Researcher: The target is a putative PIN family toxin component of a toxin-antitoxin system from Chloroflexota.

Target sequence: MTRAVLDTNVWIGAILRFGAAHQLYLRAEAGDYTAVASHPILHEIVRTLRAYFNLPDESTYEWWLRLVGLCDVIQVTSLLNVVERDPDDNKFIECALDGHCKYVVSQDGDLLELGSYAGIQIIKLGRFLRLLESAS

Starting nanobody, numbered sequentially: EVQLLESGGGLVQPGGSLRLSCAASGRTSGIVIMAWFRQAPGKERELVSEIYGDGSTNYADSVKGRFTISRDNSKNTLYLQMNSLKPEDTAVYYCNAISLYLLIRSEYWGQGTLVTVSS

Co-folded model of the target and the binder:
Amino acid sequence: MTRAVLDTNVWIGAILRFGAAHQLYLRAEAGDYTAVASHPILHEIVRTLRAYFNLPDESTYEWWLRLVGLCDVIQVTSLLNVVERDPDDNKFIECALDGHCKYVVSQDGDLLELGSYAGIQIIKLGRFLRLLESAS
Amino acid sequence: EVQLLESGGGLVQPGGSLRLSCAASGRTSGIVIMAWFRQAPGKERELVSEIYGDGSTNYADSVKGRFTISRDNSKNTLYLQMNSLKPEDTAVYYCNAISLYLLIRSEYWGQGTLVTVSS
Repeated sequence: MTRAVLDTNVWIGAILRFGAAHQLYLRAEAGDYTAVASHPILHEIVRTLRAYFNLPDESTYEWWLRLVGLCDVIQVTSLLNVVERDPDDNKFIECALDGHCKYVVSQDGDLLELGSYAGIQIIKLGRFLRLLESAS
Repeated sequence: EVQLLESGGGLVQPGGSLRLSCAASGRTSGIVIMAWFRQAPGKERELVSEIYGDGSTNYADSVKGRFTISRDNSKNTLYLQMNSLKPEDTAVYYCNAISLYLLIRSEYWGQGTLVTVSS
């Protein structure tokens, strides 16, 4: 089973929109891949929904419960400094490393510029969708 | 449910200005994105601009610098200020809103307001 970490903005697009990011959410629900997350990632998603999009608390809480139930939530023990321009983005690589993931899915230039780390491939969401379509 | 009602369309000369309004009513507390779309005859509906809950915005390249989206939360009203209008801006303009209630995404559309840019 393919294991991948989605960055926060991919999750936000999946939650709020009816597009390619939403297709990744639907495929995780269908069991086409395992979405791997950590508490720092889940907290960032929730904070973004509340602060940036003004989502009401009851809806934010339901999405928290949904994501906790959907994702393989792992405890991260690695501490990396491989994304120098945005140190907060190291959490996605740390989660993918400790979660034994093949991919980190992101649209962020800083993460994409890294390309790979320790066999983990950093790819755009469109490419990941095509990989999932090919494997079915 | 959310209802969206556009107004402010009309006929304007090239180089002119127009301000569109979209009044939102109903269960508006769950709205997370509001947007303007447009559809010219024979073309697909396209995004013009959108505004997020914190007031940040996004614009189509073809309208950057000419159009300004804004929102008055106290009146639940979305605006589109259109300056330096061109004939290619001629279209029906639609107000759009995305809401989340619990886990349910809902998308709402107004009926549209016609903008014609012509001599």

Modeller: Every structure and outcome here is computed, with each substitution's effect inferred from a predicted interface rather than measured.

Researcher: What about I to V at binder position 33, with S to R at 56? I33 in CDR1 rests against target L16, R17 and F53, while S56 in CDR2 has no consistent contact.

Modeller: The pair is predicted to destabilize the complex greatly. No reliable pose emerges, and neither substitution can be singled out. The starting design remains the incumbent.

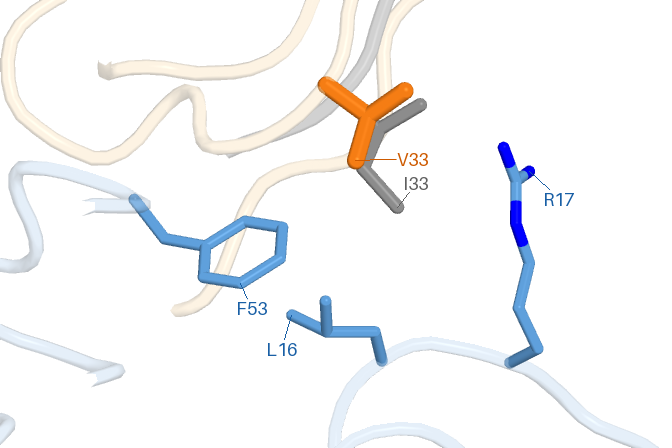
I33V beside target L16, R17 and F53, with the old side chain gray, the new orange and target residues blue. These views use one predicted model apiece and draw its polar contacts as dashes; the discussion ignores those that don't recur across predictions.

Researcher: And G to R at position 30, with L to F at 103? G30 grazes target P56, and L103 in CDR3 lies against the target's helical E62, W63 and R66.

Modeller: Strong destabilization is predicted, and the binder's placement becomes uncertain. Both substitutions add bulk, so either might crowd the interface.

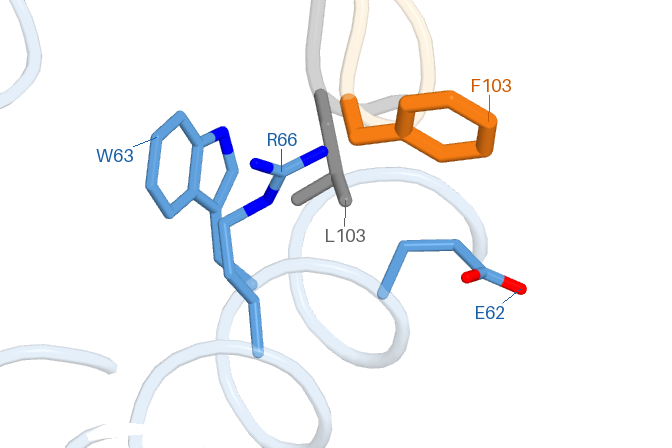
L103F with target E62, W63 and R66.

Researcher: How does I to V at position 98 fare? This CDR3 isoleucine only brushes target L16 and R17.

Modeller: Predicted stability is essentially unchanged, so the incumbent stays. Valine brushes the same residues. Target R17 gains a hydrogen bond from binder N96 and a salt bridge from binder E107, without evident benefit.

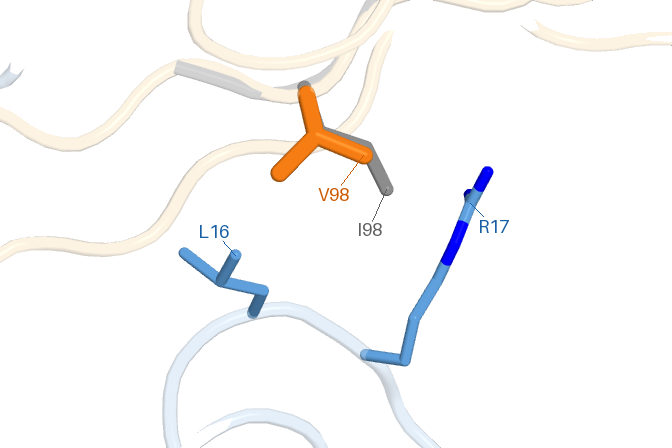
I98V near target L16 and R17.

Researcher: Take L to F at position 100, with R to M at 105. L100 contacts target L55. R105 hydrogen-bonds to target H22 and the backbone of A14 and I15, and leans on F18.

Modeller: The prediction is about level, and the pair is not kept. The binder docks differently, however, with F100 against target N9, I12, G13, F18 and F53, and M105 against F53. This says little about what the original pose tolerates.

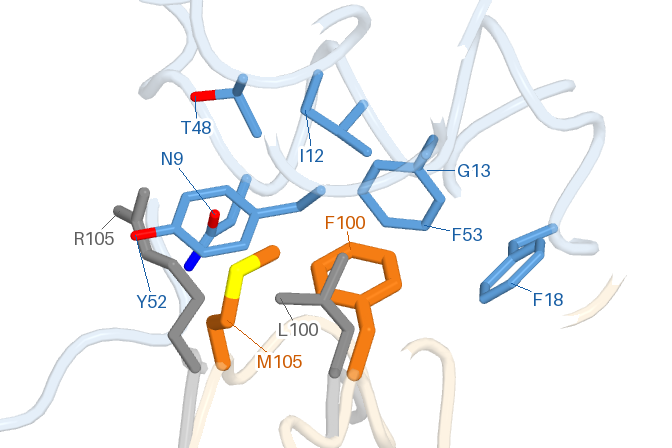
L100F and R105M, the old binder overlaid on the new pose, with target N9, I12, G13, F18, T48, Y52 and F53.

Researcher: What if R goes to Y at position 105, replacing that same hydrogen-bonding arginine?

Modeller: That is predicted to destabilize the complex severely, leaving no dependable pose. Tyrosine probably cannot reproduce arginine's flexible reach and multiple donors. Methionine lacks those donors too, but it came with a second substitution and another pose.

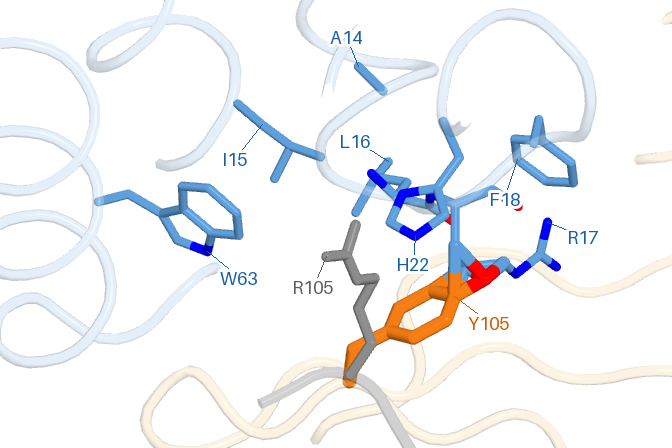
R105Y with target A14, I15, L16, R17, F18, H22 and W63.

Researcher: Consider V to S at position 32, with D to F at 54. V32 touches target L16, F53 and L55, while D54 rests on target Y52 and shares a backbone hydrogen bond with it.

Modeller: This candidate is predicted to destabilize the complex, and its pose is unresolved. Serine may give up hydrophobic burial, or phenylalanine may disturb the CDR2 turn.

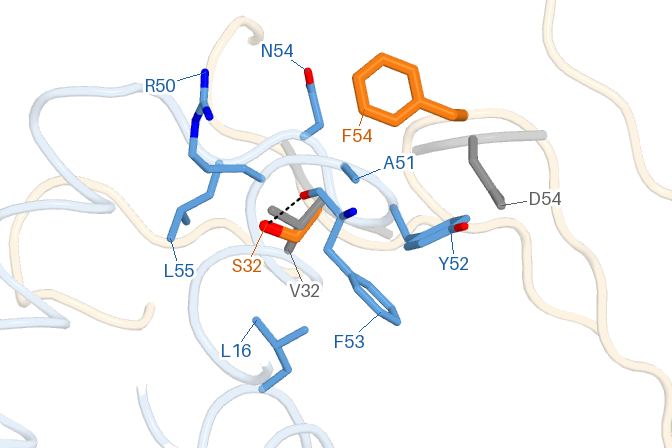
V32S and D54F with target L16, R50, A51, Y52, F53, N54 and L55.

Researcher: What about D to N at position 54, beside target Y52, with I to V at 98, at the edge of target L16 and R17?

Modeller: Together they are predicted to stabilize the complex, and this becomes the incumbent. Binder N54 keeps aspartate's contacts, V98 settles against target R17, and binder E107 forms a salt bridge with R17. Since the valine alone was neutral, removing the charge at 54 may be what helps, though perhaps only in combination.

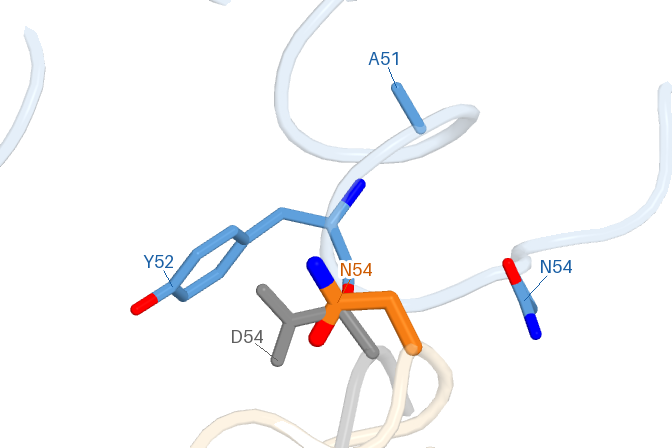
D54N with target A51, Y52 and N54.

Researcher: And I to S at position 104, a CDR3 residue with no lasting target contact?

Modeller: Predicted stability hardly moves, and the incumbent stands. Serine also stays clear of the target, which probably explains the tolerance.

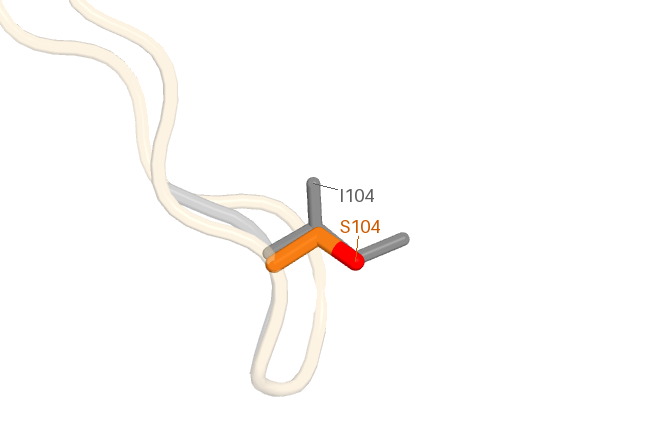
I104S, with no target residue near enough to draw.

Researcher: How about Y to F at binder position 52, whose ring lies against target Y52 and F53?

Modeller: It is predicted to be neutral and is not adopted. Phenylalanine keeps both contacts, suggesting the hydroxyl is dispensable, although binder I33 and E107 lose their contacts with target R17.

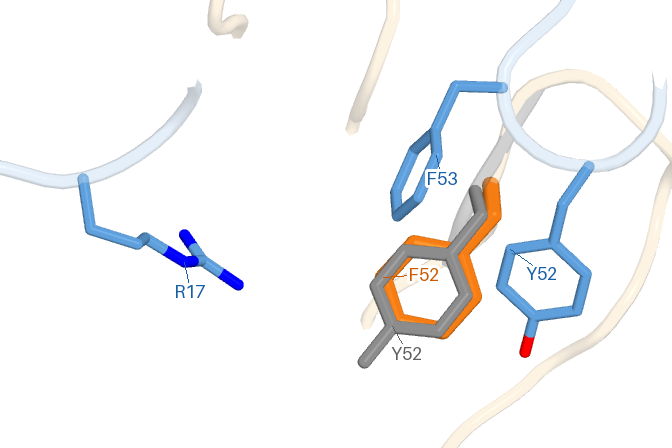
Binder Y52F with target R17, Y52 and F53.

Researcher: What does L to V at position 100 do? In the incumbent, the leucine touches target L55 and W63.

Modeller: It is predicted to stabilize the complex and is carried forward. Valine keeps only L55. Binder R105 gains hydrogen bonds to target H22 and the R17 backbone, and binder G53 gains a backbone bond to target Y52, while E107 loses its salt bridge. The smaller side chain may let the loops seat better.

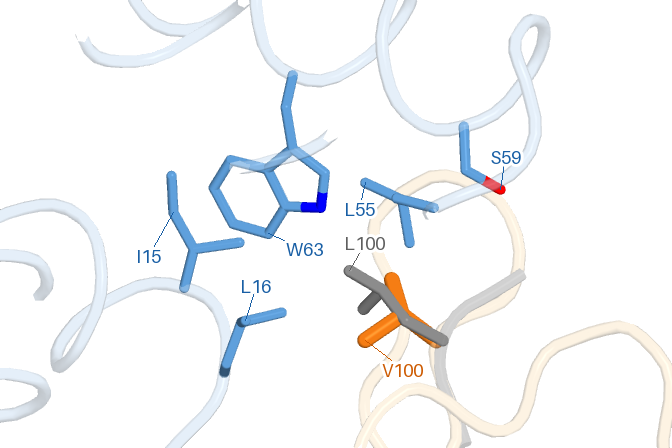
L100V with target I15, L16, L55, S59 and W63.

Researcher: Take G to L at position 30, just touching target P56, with I to Y at 33, against target L16, R17 and F53.

Modeller: Heavy destabilization is predicted. L30 finds no regular partner, and Y33 contacts and hydrogen-bonds to R17 but leaves L16 and F53. Losing that hydrophobic fit is a plausible cause, though losing glycine's flexibility could also matter.

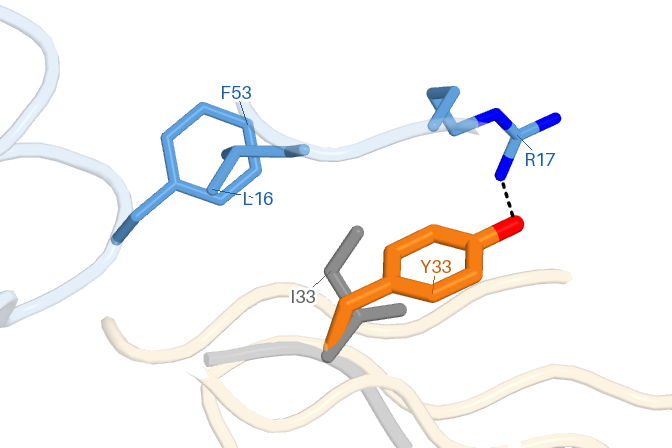
I33Y with target L16, R17 and F53.

Researcher: And Y to K at position 101, which skims target E58 and S59?

Modeller: The complex is predicted to be about as stable, so tyrosine stays. Lysine only skims S59 and forms no salt bridge with E58. Binder R105 adds bonds to the backbone of target A14 and I15, to little effect.

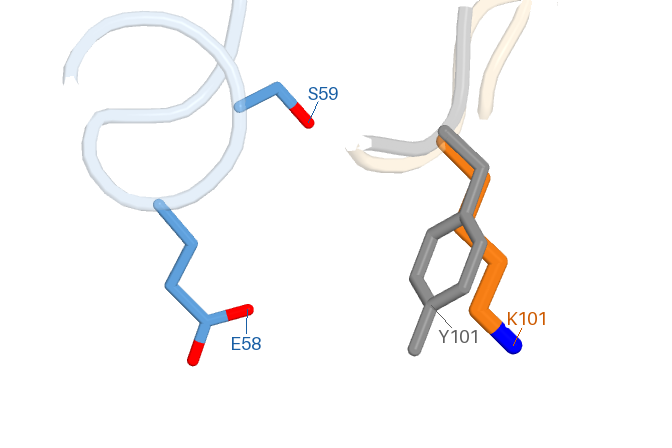
Y101K near target E58 and S59.

Researcher: What about L to F at position 103 by itself, against target E62, W63 and R66?

Modeller: This is predicted to destabilize the complex sharply. Phenylalanine touches the same residues, but binder L102 loses its backbone hydrogen bond to W63, and new bonds from N96 and R105 do not compensate. The ring may push CDR3 off the helix, which also fits the earlier pair containing it.

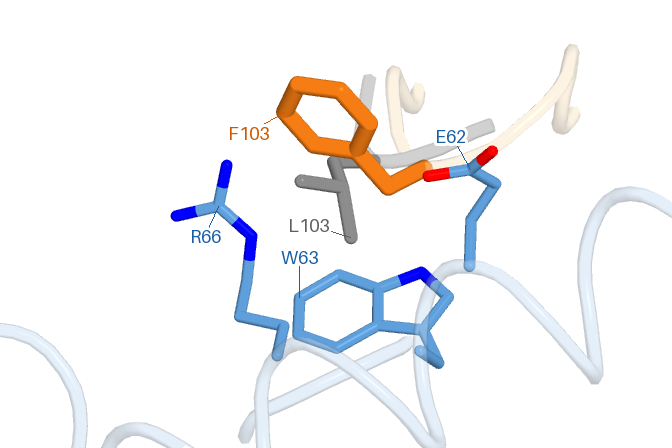
L103F against target E62, W63 and R66.

Researcher: How does G to Y at position 53 fare? This glycine's backbone hydrogen-bonds to target Y52 and N54.

Modeller: The prediction is a less stable complex. Tyrosine keeps the Y52 bond and lies against target F53 and N54, but the N54 bond disappears. This close backbone approach probably suits glycine.

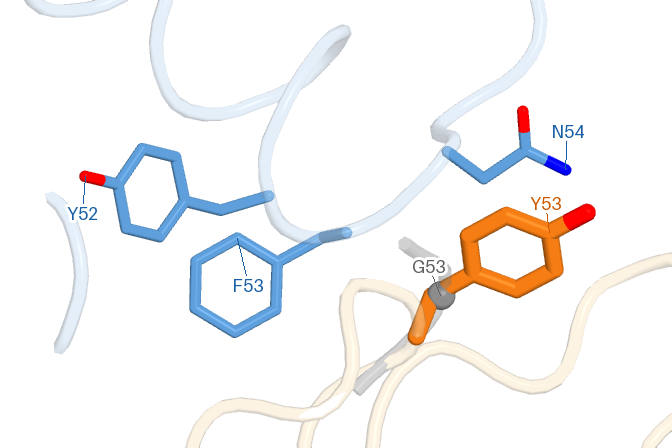
G53Y with target Y52, F53 and N54.

Researcher: Consider E to V at position 50, with Y to L at 52. Binder E50 forms a salt bridge with target R17, and binder Y52 rests on target F53.

Modeller: The pair is predicted to be strongly destabilizing. L52 still reaches F53, but V50 has no steady partner, and R17 trades contact with binder I33 for R105. The lost salt bridge is a likely cause, although losing the aromatic ring may contribute.

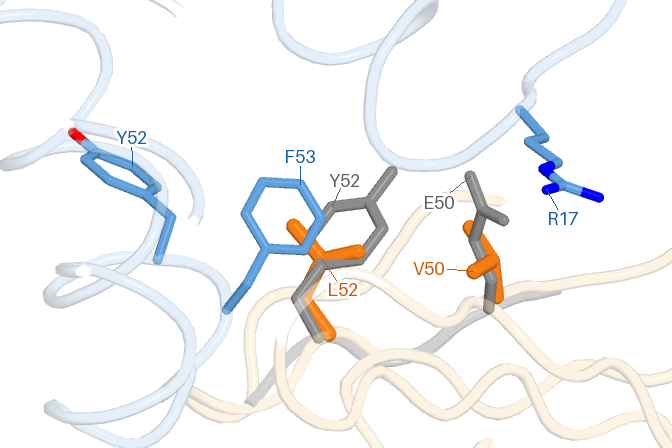
E50V and Y52L with target R17, Y52 and F53.

Researcher: And E to Q at position 107, where the glutamate lies against target F18?

Modeller: It is predicted to stabilize the complex greatly and becomes the incumbent. Glutamine stays on F18, and binder R105 gains a bond to the target I15 backbone, while I33 loses target R17 and G53 loses its bond to target Y52. A neutral amide may suit that aromatic neighbour better than a charge, though the contacts hardly explain so large a gain.

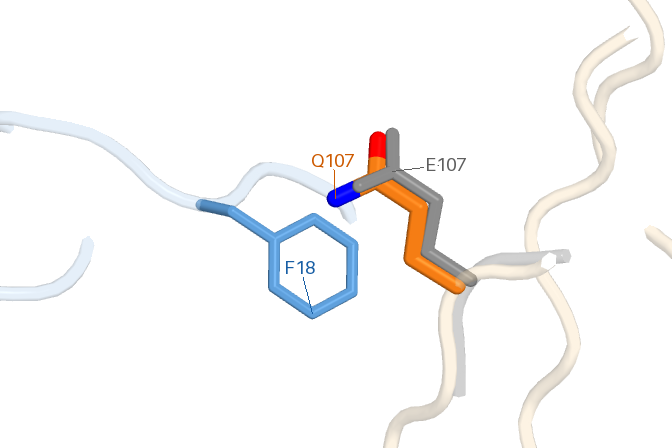
E107Q beside target F18.

Researcher: Which design is best overall?

Modeller: The one carrying D to N at 54, I to V at 98, L to V at 100 and E to Q at 107. Its predicted complex is far more stable than the starting one, with a confidently modelled interface.

Final sequence: EVQLLESGGGLVQPGGSLRLSCAASGRTSGIVIMAWFRQAPGKERELVSEIYGNGSTNYADSVKGRFTISRDNSKNTLYLQMNSLKPEDTAVYYCNAVSVYLLIRSQYWGQGTLVTVSS

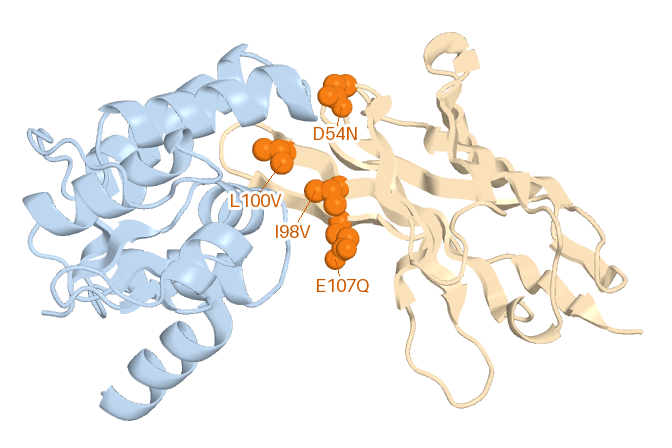
The final complex, with the target pale blue, the binder pale orange and side chains that differ from the start as orange spheres.

Researcher: What does this target want from a binder?

Modeller: The predictions favor compact hydrophobic residues at binder 32, 33 and 100, covering target L16, F53 and L55, with leucines at 102 and 103 along the helix bearing target W63. In this pose they favor arginine at 105, bonding to target H22 and nearby backbone, and glutamate at 50, opposite target R17.

Along target residues 52 to 54, the preferred binder has an aromatic ring at 52, glycine at 53 and probably asparagine at 54. Neutral glutamine at 107 suits target F18, while binder 101 and 104 look tolerant. The predictions argue against aromatic substitutions at 53, 103 and 105 and, less certainly because they came in pairs, against altering I33 or removing the charge at 50.